Side-chain substitutions in a nanobody against a TnpB family protein

Our target is a protein from Aerococcus that belongs to the TnpB family of RNA-guided endonucleases.

Here is its sequence: QHIDYLQQFSQNAYKFGQAELLCRKGKWFLHVSASKEIDSPDETNIQRIVGIDRGLRQILTIADDTAHTTFYSDKSLMKKRRRFKKLRQSLQAKNTKSSRRRLKTIERRENRWMNDVNHQLSKTLVDRYGANTLFVVEDLTNVTFNTTHHRKQDARYEHHSWRFFDFEEKLMYKALESGSQVLKVSAQFTSQRCPKCESIDRANRQQDKHLFTCQNCGYQSNDDRVAAINIQELGHRYLSSEKNPRFEKVVPIQNY

The site centres on a helical stretch of the target that presents I229, Q232, E233, H236, R237, L239 and S240. Loops add I46, Q47 and D65, a group comprising P195, K196 and E198, and the end of the chain, from I253 to Y256.

The binder is a nanobody, and it starts from this sequence: QVQLVETGGGLVQPGGSLRLSCTASGFLLRLFLMNWVRQAPGKGLEWLSRISYTFDTIKYADSVKGRFTISRDNAKNTLYLQMNSLQPDDTAVYFCARSPSSTSTQNGKNYSWGQGTQVTVSS

Backbone model:
């Protein structure tokens, strides 16, 4: 029997402390009492919408209500990420029992480090924007990361998805505590849609060059910036009563 | 309660200018896609201009492009339409409208409208 202690995050439903630890036959079990669905924050109190793009390069790209797009990346983060990458590659090439054991140790160290980074980034975002903020992220549950030959149980896929879901969980928890909320939206076409003319085309994004160039209107920008702006756009649509906002390739009606 | 109140209409000579205002209450105007629409006597609604929550997505109908400018003041929660080079064909009731989405194809969606302000262009 499985009981998820963390499902009880509603401040108005049930108290923490209804969990108990049970020891039976030398094993410990966590017993959590029934939980109630938590109410969402009142949408009429939302004062800003923040779009968040999560990149494989350890970059958060933020679109808010200013003219600027904020990139979260610094030299020490990138340097340490490169060190872990080089060490993993070296150990994978050796492929001995000893190197495989050490690879697991290194992976645990990298995960703890990334957990700390996600904590700092989520705290920074919530502190920066305060209450009454709708943070918008892509739902990445079924997104294929960067290679068509990877399978979901591949360690590389699990490593990327774990990092993104860990950040998402931390942001959601901190936002709720601060009187804000997190909206997950469809990732479909967020990297292909032009935020200026709304044209959706795979050729708009040149991922290897970090460039977005709209094939219809010529709008040009950084590809991560465009994704963050499009994610933010879906938050605006949510506030406009679109229950499941998503981009679709719709044949334009040209009668206007 | 969502409300939109248009002001600034009036009588103006051909070639003249007017600035319309739309003050919103019950919501933050900067978070929504906002439009100007007009209705000439005995005619249907004509969409004129749209401003999104990003300043890169302002759009105009061809009939007013170059003459009308949409803008907003977020501190006053007010939308504006600067109308220049007015002609008799611009005579209409002017409305601001909050639309549900910039990419929606759904007719009859949850627009919110003001009462409108009359603009009359006559010598």
């Amino acid at each position: 029997q499985h009981i998820d202690y963390l499902q009880q995050f509603s401040q108005n439903a049930y108290k923490f402390g209804q969990a108990e630890l049970l020891c039976r036959k030398g094993k410990w079990f966590l017993h959590v009492s029934a939980s109630k669905e938590i109410d969402s924050p009142d949408e009429t109190n939302i004062q800003r919408i923040v779009g968040i793009d999560r990149g494989l390069r350890q970059i958060l790209t933020i679109a808010d209500d200013t003219a600027h797009t904020t990139f979260y990346s610094d030299k020490s983060l990138m340097k340490k990420r490169r060190r872990f990458k080089k060490l993993r590659q070296s150990l994978q090439a050796k492929n001995t029992k000893s190197s495989r054991r050490r690879l697991k140790t290194i992976e645990r160290r990298e995960n703890r480090w990334m957990n700390d980074v996600n904590h700092q980034l989520s705290k920074t975002l919530v502190d920066r924007y305060g209450a009454n903020t709708l943070f918008v992220v892509e739902d990445l549950t079924n997104v294929t990361f960067n290679t068509t030959h990877h399978r979901k149980q591949d360690a590389r896929y699990e490593h990327h998805s774990w990092r993104f879901f860990d950040f998402e969980e931390k942001l959601m928890y901190k936002a709720l505590e601060s009187g804000s909320q997190v909206l997950k939206v469809s990732a479909q076409f967020t990297s292909q849609r032009c935020p200026k003319c709304e044209s959706i085309d795979r050729a708009n994004r040149q991922q290897d060059k970090h460039l977005f160039t709209c094939q219809n209107c010529g709008y040009q920008s950084n590809d991560d910036r465009v994704a963050a702006i499009n994610i933010q756009e879906l938050g605006h649509r949510y506030l406009s009563s679109e229950k499941n906002p998503r981009f679709e390739k719709v044949v334009p009606i040209q009668n206007y | 309660q969502v409300q939109l109140v248009e002001t600034g209409g009036g009588l103006v000579q051909p070639g003249g200018s007017l600035r319309l205002s739309c003050t919103a209450s019950g919501f933050l105007l900067r978070l929504f896609l906002m439009n100007w629409v007009r209705q000439a006597p005995g005619k249907g609604l004509e969409w004129l201009s749209r401003i999104s929550y990003t300043f890169d997505t302002i759009k105009y109908a061809d009939s007013v492009k170059g003459r009308f400018t949409i803008s907003r003041d977020n501190a006053k929660n007010t939308l504006y339409l600067q109308m220049n080079s007015l002609q008799p064909d611009d005579t209409a009731v002017y409305f601001c409208a909050r639309s549900p989405s910039s990419t929606s194809t759904q007719n009859g969606k949850n627009y919110s409208w003001g009462q409108g302000t009359q603009v009359t262009v006559s010598s």

Residues are numbered sequentially along each chain, without an antibody numbering scheme. All the structures are computed, as is every verdict on whether a change helps, harms or preserves binding; nothing here is measured.

At the outset, the binder's CDR1 lies against target I46, Q47 and L239, while Y53 in CDR2 meets target E233 and H236. Each candidate makes one substitution in the parent sequence, meaning the best design so far.

We begin in the binder's CDR3 with T105→I, and predicted binding is improved. A small polar side chain becomes a larger hydrophobic one, yet neither holds a steady contact with the target. The binder shifts its position, but the contacts do not explain the gain. I105 is carried forward into the parent sequence.

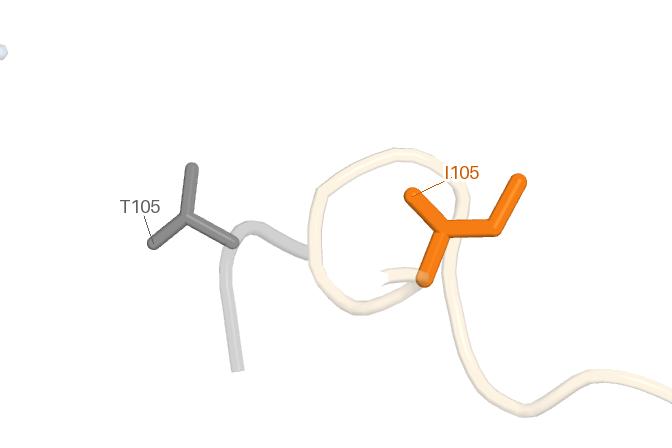
T105→I, with the old binder laid onto the new pose and no target residue near enough to draw; close-ups show the old side chain in gray, the new in orange and any target residues in blue. Here and below, any dashes link polar atoms that lie close in one sampled model; the text goes by what most predictions agree on, which may be fewer bonds.

In CDR1, R30→T makes computed binding go down. The arginine forms a salt bridge with target D65 and a hydrogen bond to the backbone of target Q47. Threonine, short and uncharged, only grazes target H236. The pose shifts and binder L31 gains contact with target I49, which apparently cannot replace the lost polar interactions. We keep R30.

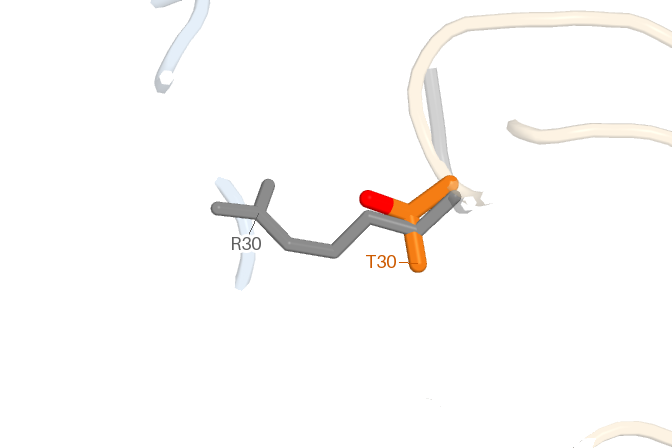
R30→T, with the old binder overlaid on the new pose and no target residue within drawing range.

With S101→Y in CDR3, predicted binding is much stronger. In the parent sequence, serine simply rests against target R237. Tyrosine lies against both E198 and R237 of the target and hydrogen-bonds to each, while binder F32 gains contact with target S240. A broad ring with a polar tip probably suits these long, charged side chains, offering them both a surface and a bonding partner. Y101 joins I105 in the parent sequence.

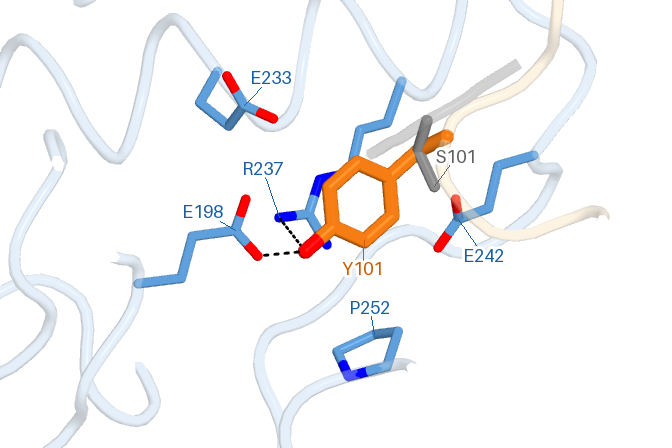
S101→Y among target E198, E233, R237, E242 and P252.

The next candidate carries I105→Y, and computed binding goes down sharply. Isoleucine now brushes target N255, whereas tyrosine finds no lasting partner. The binder moves, bringing its W113 against target F16 and losing the hydrogen bond from its Y101 to target R237. The cost may therefore be indirect, through the seating of CDR3. I105 stays.

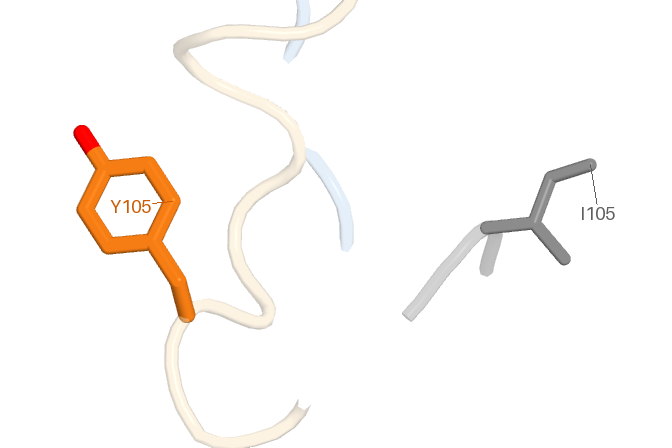
I105→Y, with the old binder superimposed on the new pose and no target residue close enough to show.

Turning to CDR2, S52→R leaves predicted binding essentially unchanged. Serine has no stable target contact, while arginine forms salt bridges with target E198 and E233. However, it also comes close to the positive charge of target R193, and binder F32 loses touch with target S240. Gains and losses plausibly cancel, a reminder to consider all the neighbours of a new charge. The parent sequence retains serine.

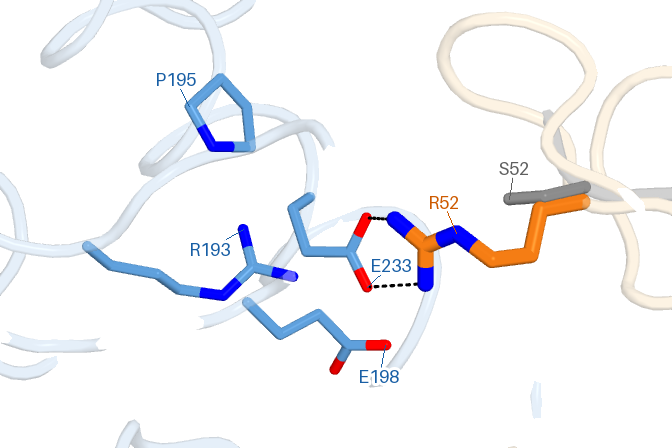
S52→R beside target R193, P195, E198 and E233.

Back in CDR1, F32→S greatly reduces predicted binding. The phenylalanine ring sits against target L239 and S240, and serine holds on to neither. The backbone hydrogen bond from binder L31 to target H236 disappears too. This suggests that the ring both covers a hydrophobic patch and steadies its own loop, and F32 is kept.

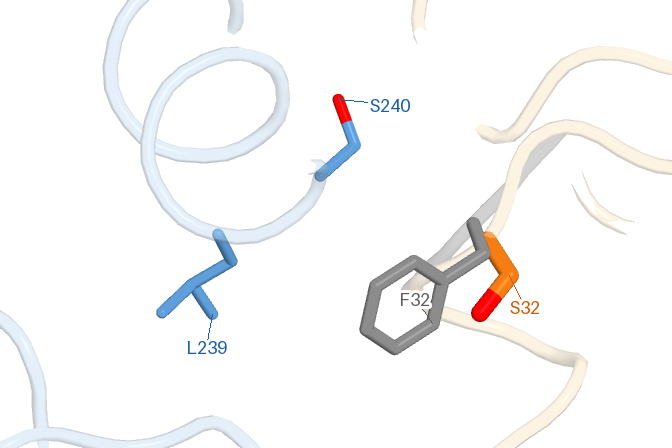
F32→S with target L239 and S240.

For Y101→D, predicted binding is far weaker. Tyrosine's hydrogen bonds and packing with target E198 and R237 give way to glancing contact with target R237 and E242. The pose shifts, and W47 in the binder's framework leaves target Y256. Aspartate is probably too short to fill the space, and nearby glutamates may repel it. Tyrosine remains.

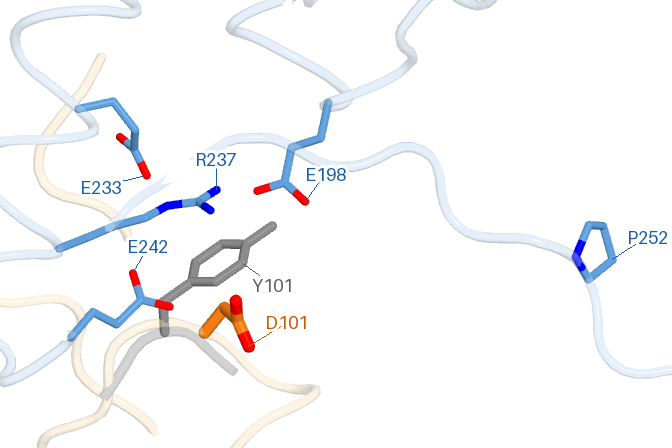
Y101→D, shown with target E198, E233, R237, E242 and P252.

One position earlier in CDR3, P100→D lowers computed binding. Aspartate makes fuller contact with target S240 than proline does, but hydrogen bonds are lost elsewhere, from binder T54 to target E233 and from binder Y101 to target R237. Proline restricts the backbone, so its value may lie in shaping the loop. The substitution is dropped.

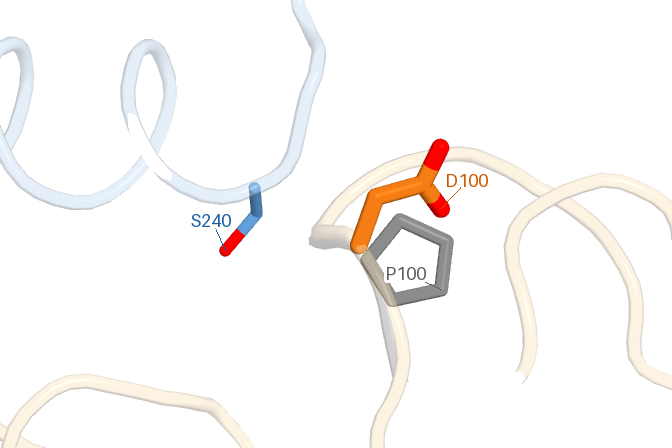
P100→D next to target S240.

Now consider I105→Q, where predicted binding is reduced. Isoleucine's light touch on target N255 is exchanged for an equally faint one on target Y5, and the binder adopts a different pose. Such marginal contacts say little about the cause, although the docking arrangement seems sensitive to this position. The parent sequence stands.

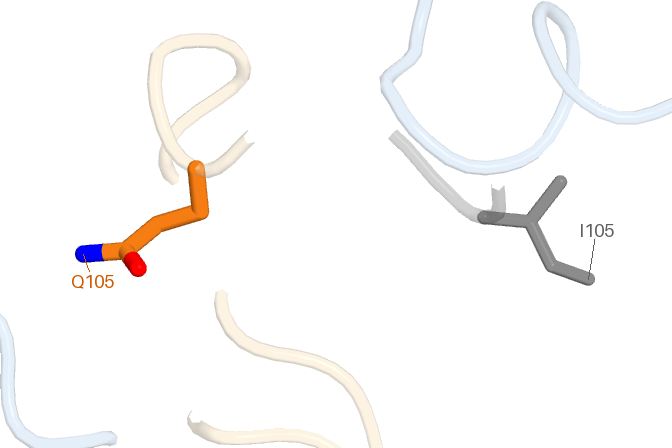
I105→Q, with the old binder placed on the new pose and no target residue near enough to appear.

The candidate with I105→L also has weaker predicted binding. Leucine matches isoleucine in size and hydrophobicity, but the slight contact with target N255 goes, along with the hydrogen bond between binder Y101 and target R237. Hydrophobicity alone thus seems insufficient, and so does branching near the backbone, which threonine shares. Isoleucine may be favored for combining them, and we retain it.

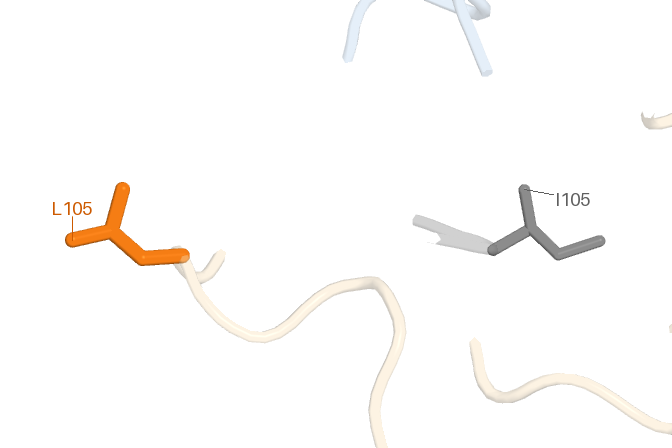
I105→L, with the old binder aligned to the new pose and no target residue in drawing distance.

Next door, S104→L sends computed binding down. Serine lies against target N255, while leucine settles on target I253 instead. That hydrophobic pairing looks reasonable, but binder Y101 again loses its hydrogen bond to target R237, perhaps because the loop adjusts to the extra bulk. Serine stays in place.

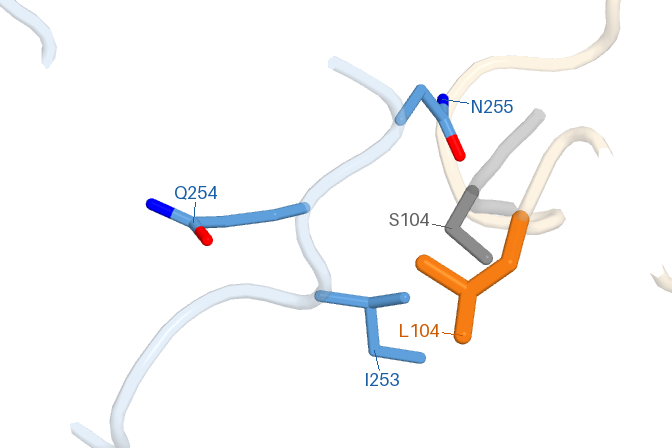
S104→L alongside target I253, Q254 and N255.

When the substitution is Y101→Q, predicted binding is reduced. Glutamine preserves the hydrogen bond to target E198 and the packing against target R237, but gives up the bond to R237 and the packing against E198. It appears to do part of tyrosine's job, consistent with a smaller loss than aspartate causes. The parent sequence keeps its ring.

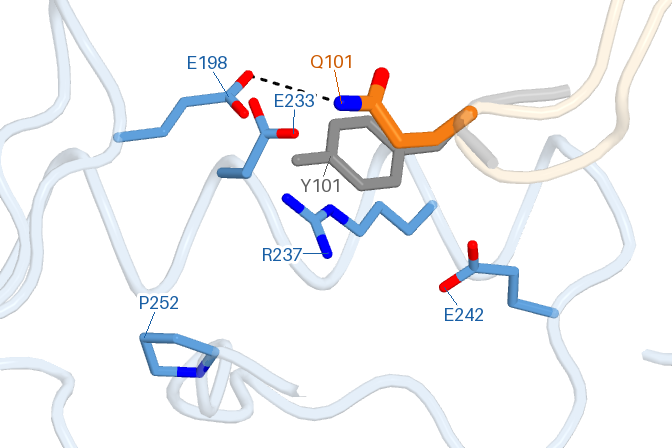
Y101→Q near target E198, E233, R237, E242 and P252.

P100→S gives weaker predicted binding. Like aspartate, serine sits more closely against target S240 than proline does. Binder Y101 gains a backbone hydrogen bond with target Q254 but loses its bond to target R237. Since charged and neutral replacements both disturb this neighbour, the missing rigidity of proline is a plausible common cause. P100 is retained.

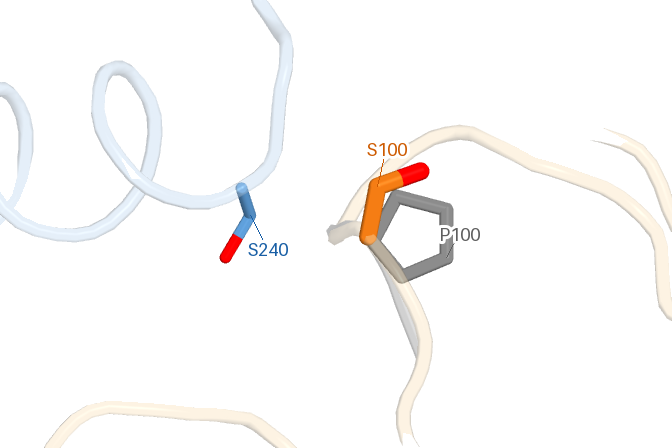
P100→S with target S240.

In CDR1, L28→I leaves computed binding about where it was. Both isomers rest against target Q47, and binder L31 picks up some packing with target H236 to no clear effect. This contact seems tolerant of where the side chain branches. We continue with leucine.

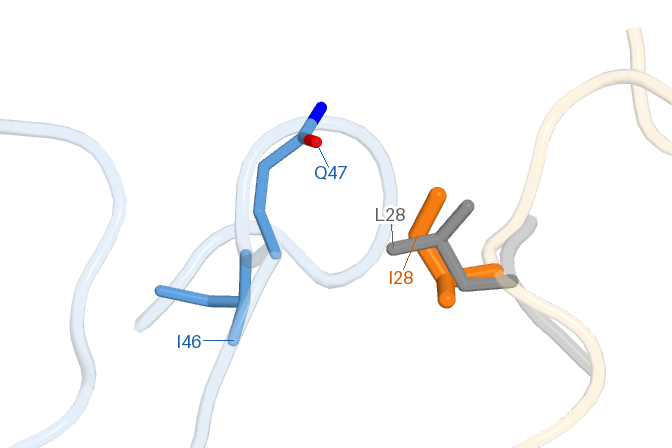
L28→I beside target I46 and Q47.

With F55→E in CDR2, computed binding goes down. Phenylalanine nestles among target P195, K196, Y219 and I229, whereas glutamate makes no persistent contact, even with the lysine. These residues offer a largely nonpolar surface, which probably gives a carboxylate little compensation for leaving water. F55 is kept.

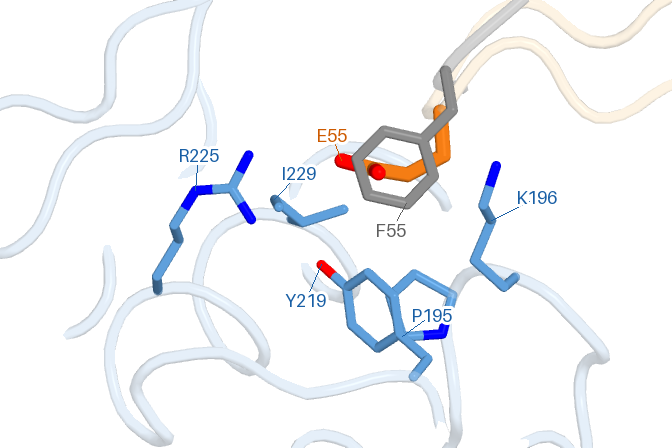
F55→E among target P195, K196, Y219, R225 and I229.

At the adjacent CDR2 position, T54→Q improves predicted binding. Threonine hydrogen-bonds to target E233. Glutamine instead lies along E233 and forms hydrogen bonds with target Q232 and the backbone of target I229. Its greater length, with an amide that can both donate and accept, likely lets it engage more of the helix. Q54 enters the parent sequence.

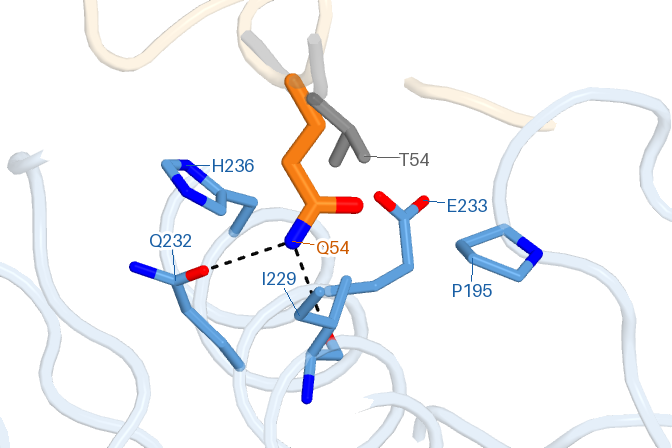
T54→Q with target P195, I229, Q232, E233 and H236.

The best design overall therefore combines T54→Q, S101→Y and T105→I. Its predicted binding is much stronger than that of the starting nanobody, and its interface is modelled with confidence.

Its sequence reads: QVQLVETGGGLVQPGGSLRLSCTASGFLLRLFLMNWVRQAPGKGLEWLSRISYQFDTIKYADSVKGRFTISRDNAKNTLYLQMNSLQPDDTAVYFCARSPYSTSIQNGKNYSWGQGTQVTVSS

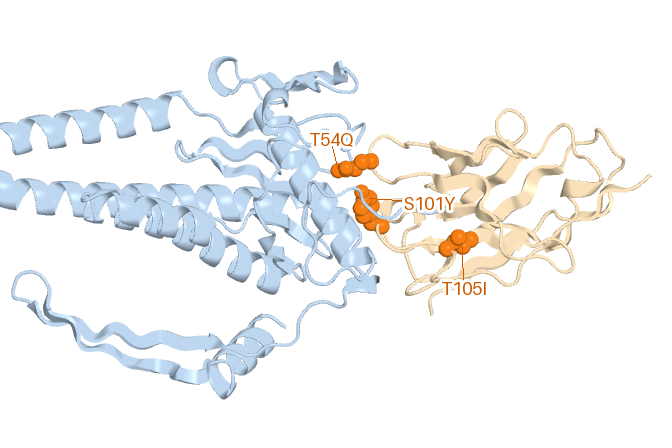
The whole final complex, with the target in pale blue, the binder in pale orange and the side chains that differ from the start as orange spheres.

So what does this target want from a binder? In CDR1, the predictions favor arginine at 30 to reach target D65 and Q47, and phenylalanine at 32 over target L239 and S240. Binder L31 adds hydrophobic contact, and position 28 accepts leucine or isoleucine. In CDR2, alongside Y53, they favor a long, neutral hydrogen-bonding side chain at 54 for the target helix, and a nonpolar ring at 55 for the patch around target Y219.

In CDR3, they favor tyrosine at 101, spanning target E198 and R237. In the best design it lies against both but hydrogen-bonds only to E198, so the bond to R237 appears dispensable. Proline at 100, serine at 104 and isoleucine at 105 are preferred too, possibly for the loop shape they support.

The predictions argue against shortening the side chains at 30, 32 and 101, placing acids at 55, 100 or 101, and adding bulk beyond serine at 104 or isoleucine at 105. They also show no net reward for a positive charge at 52, where new salt bridges come with a like charge close by.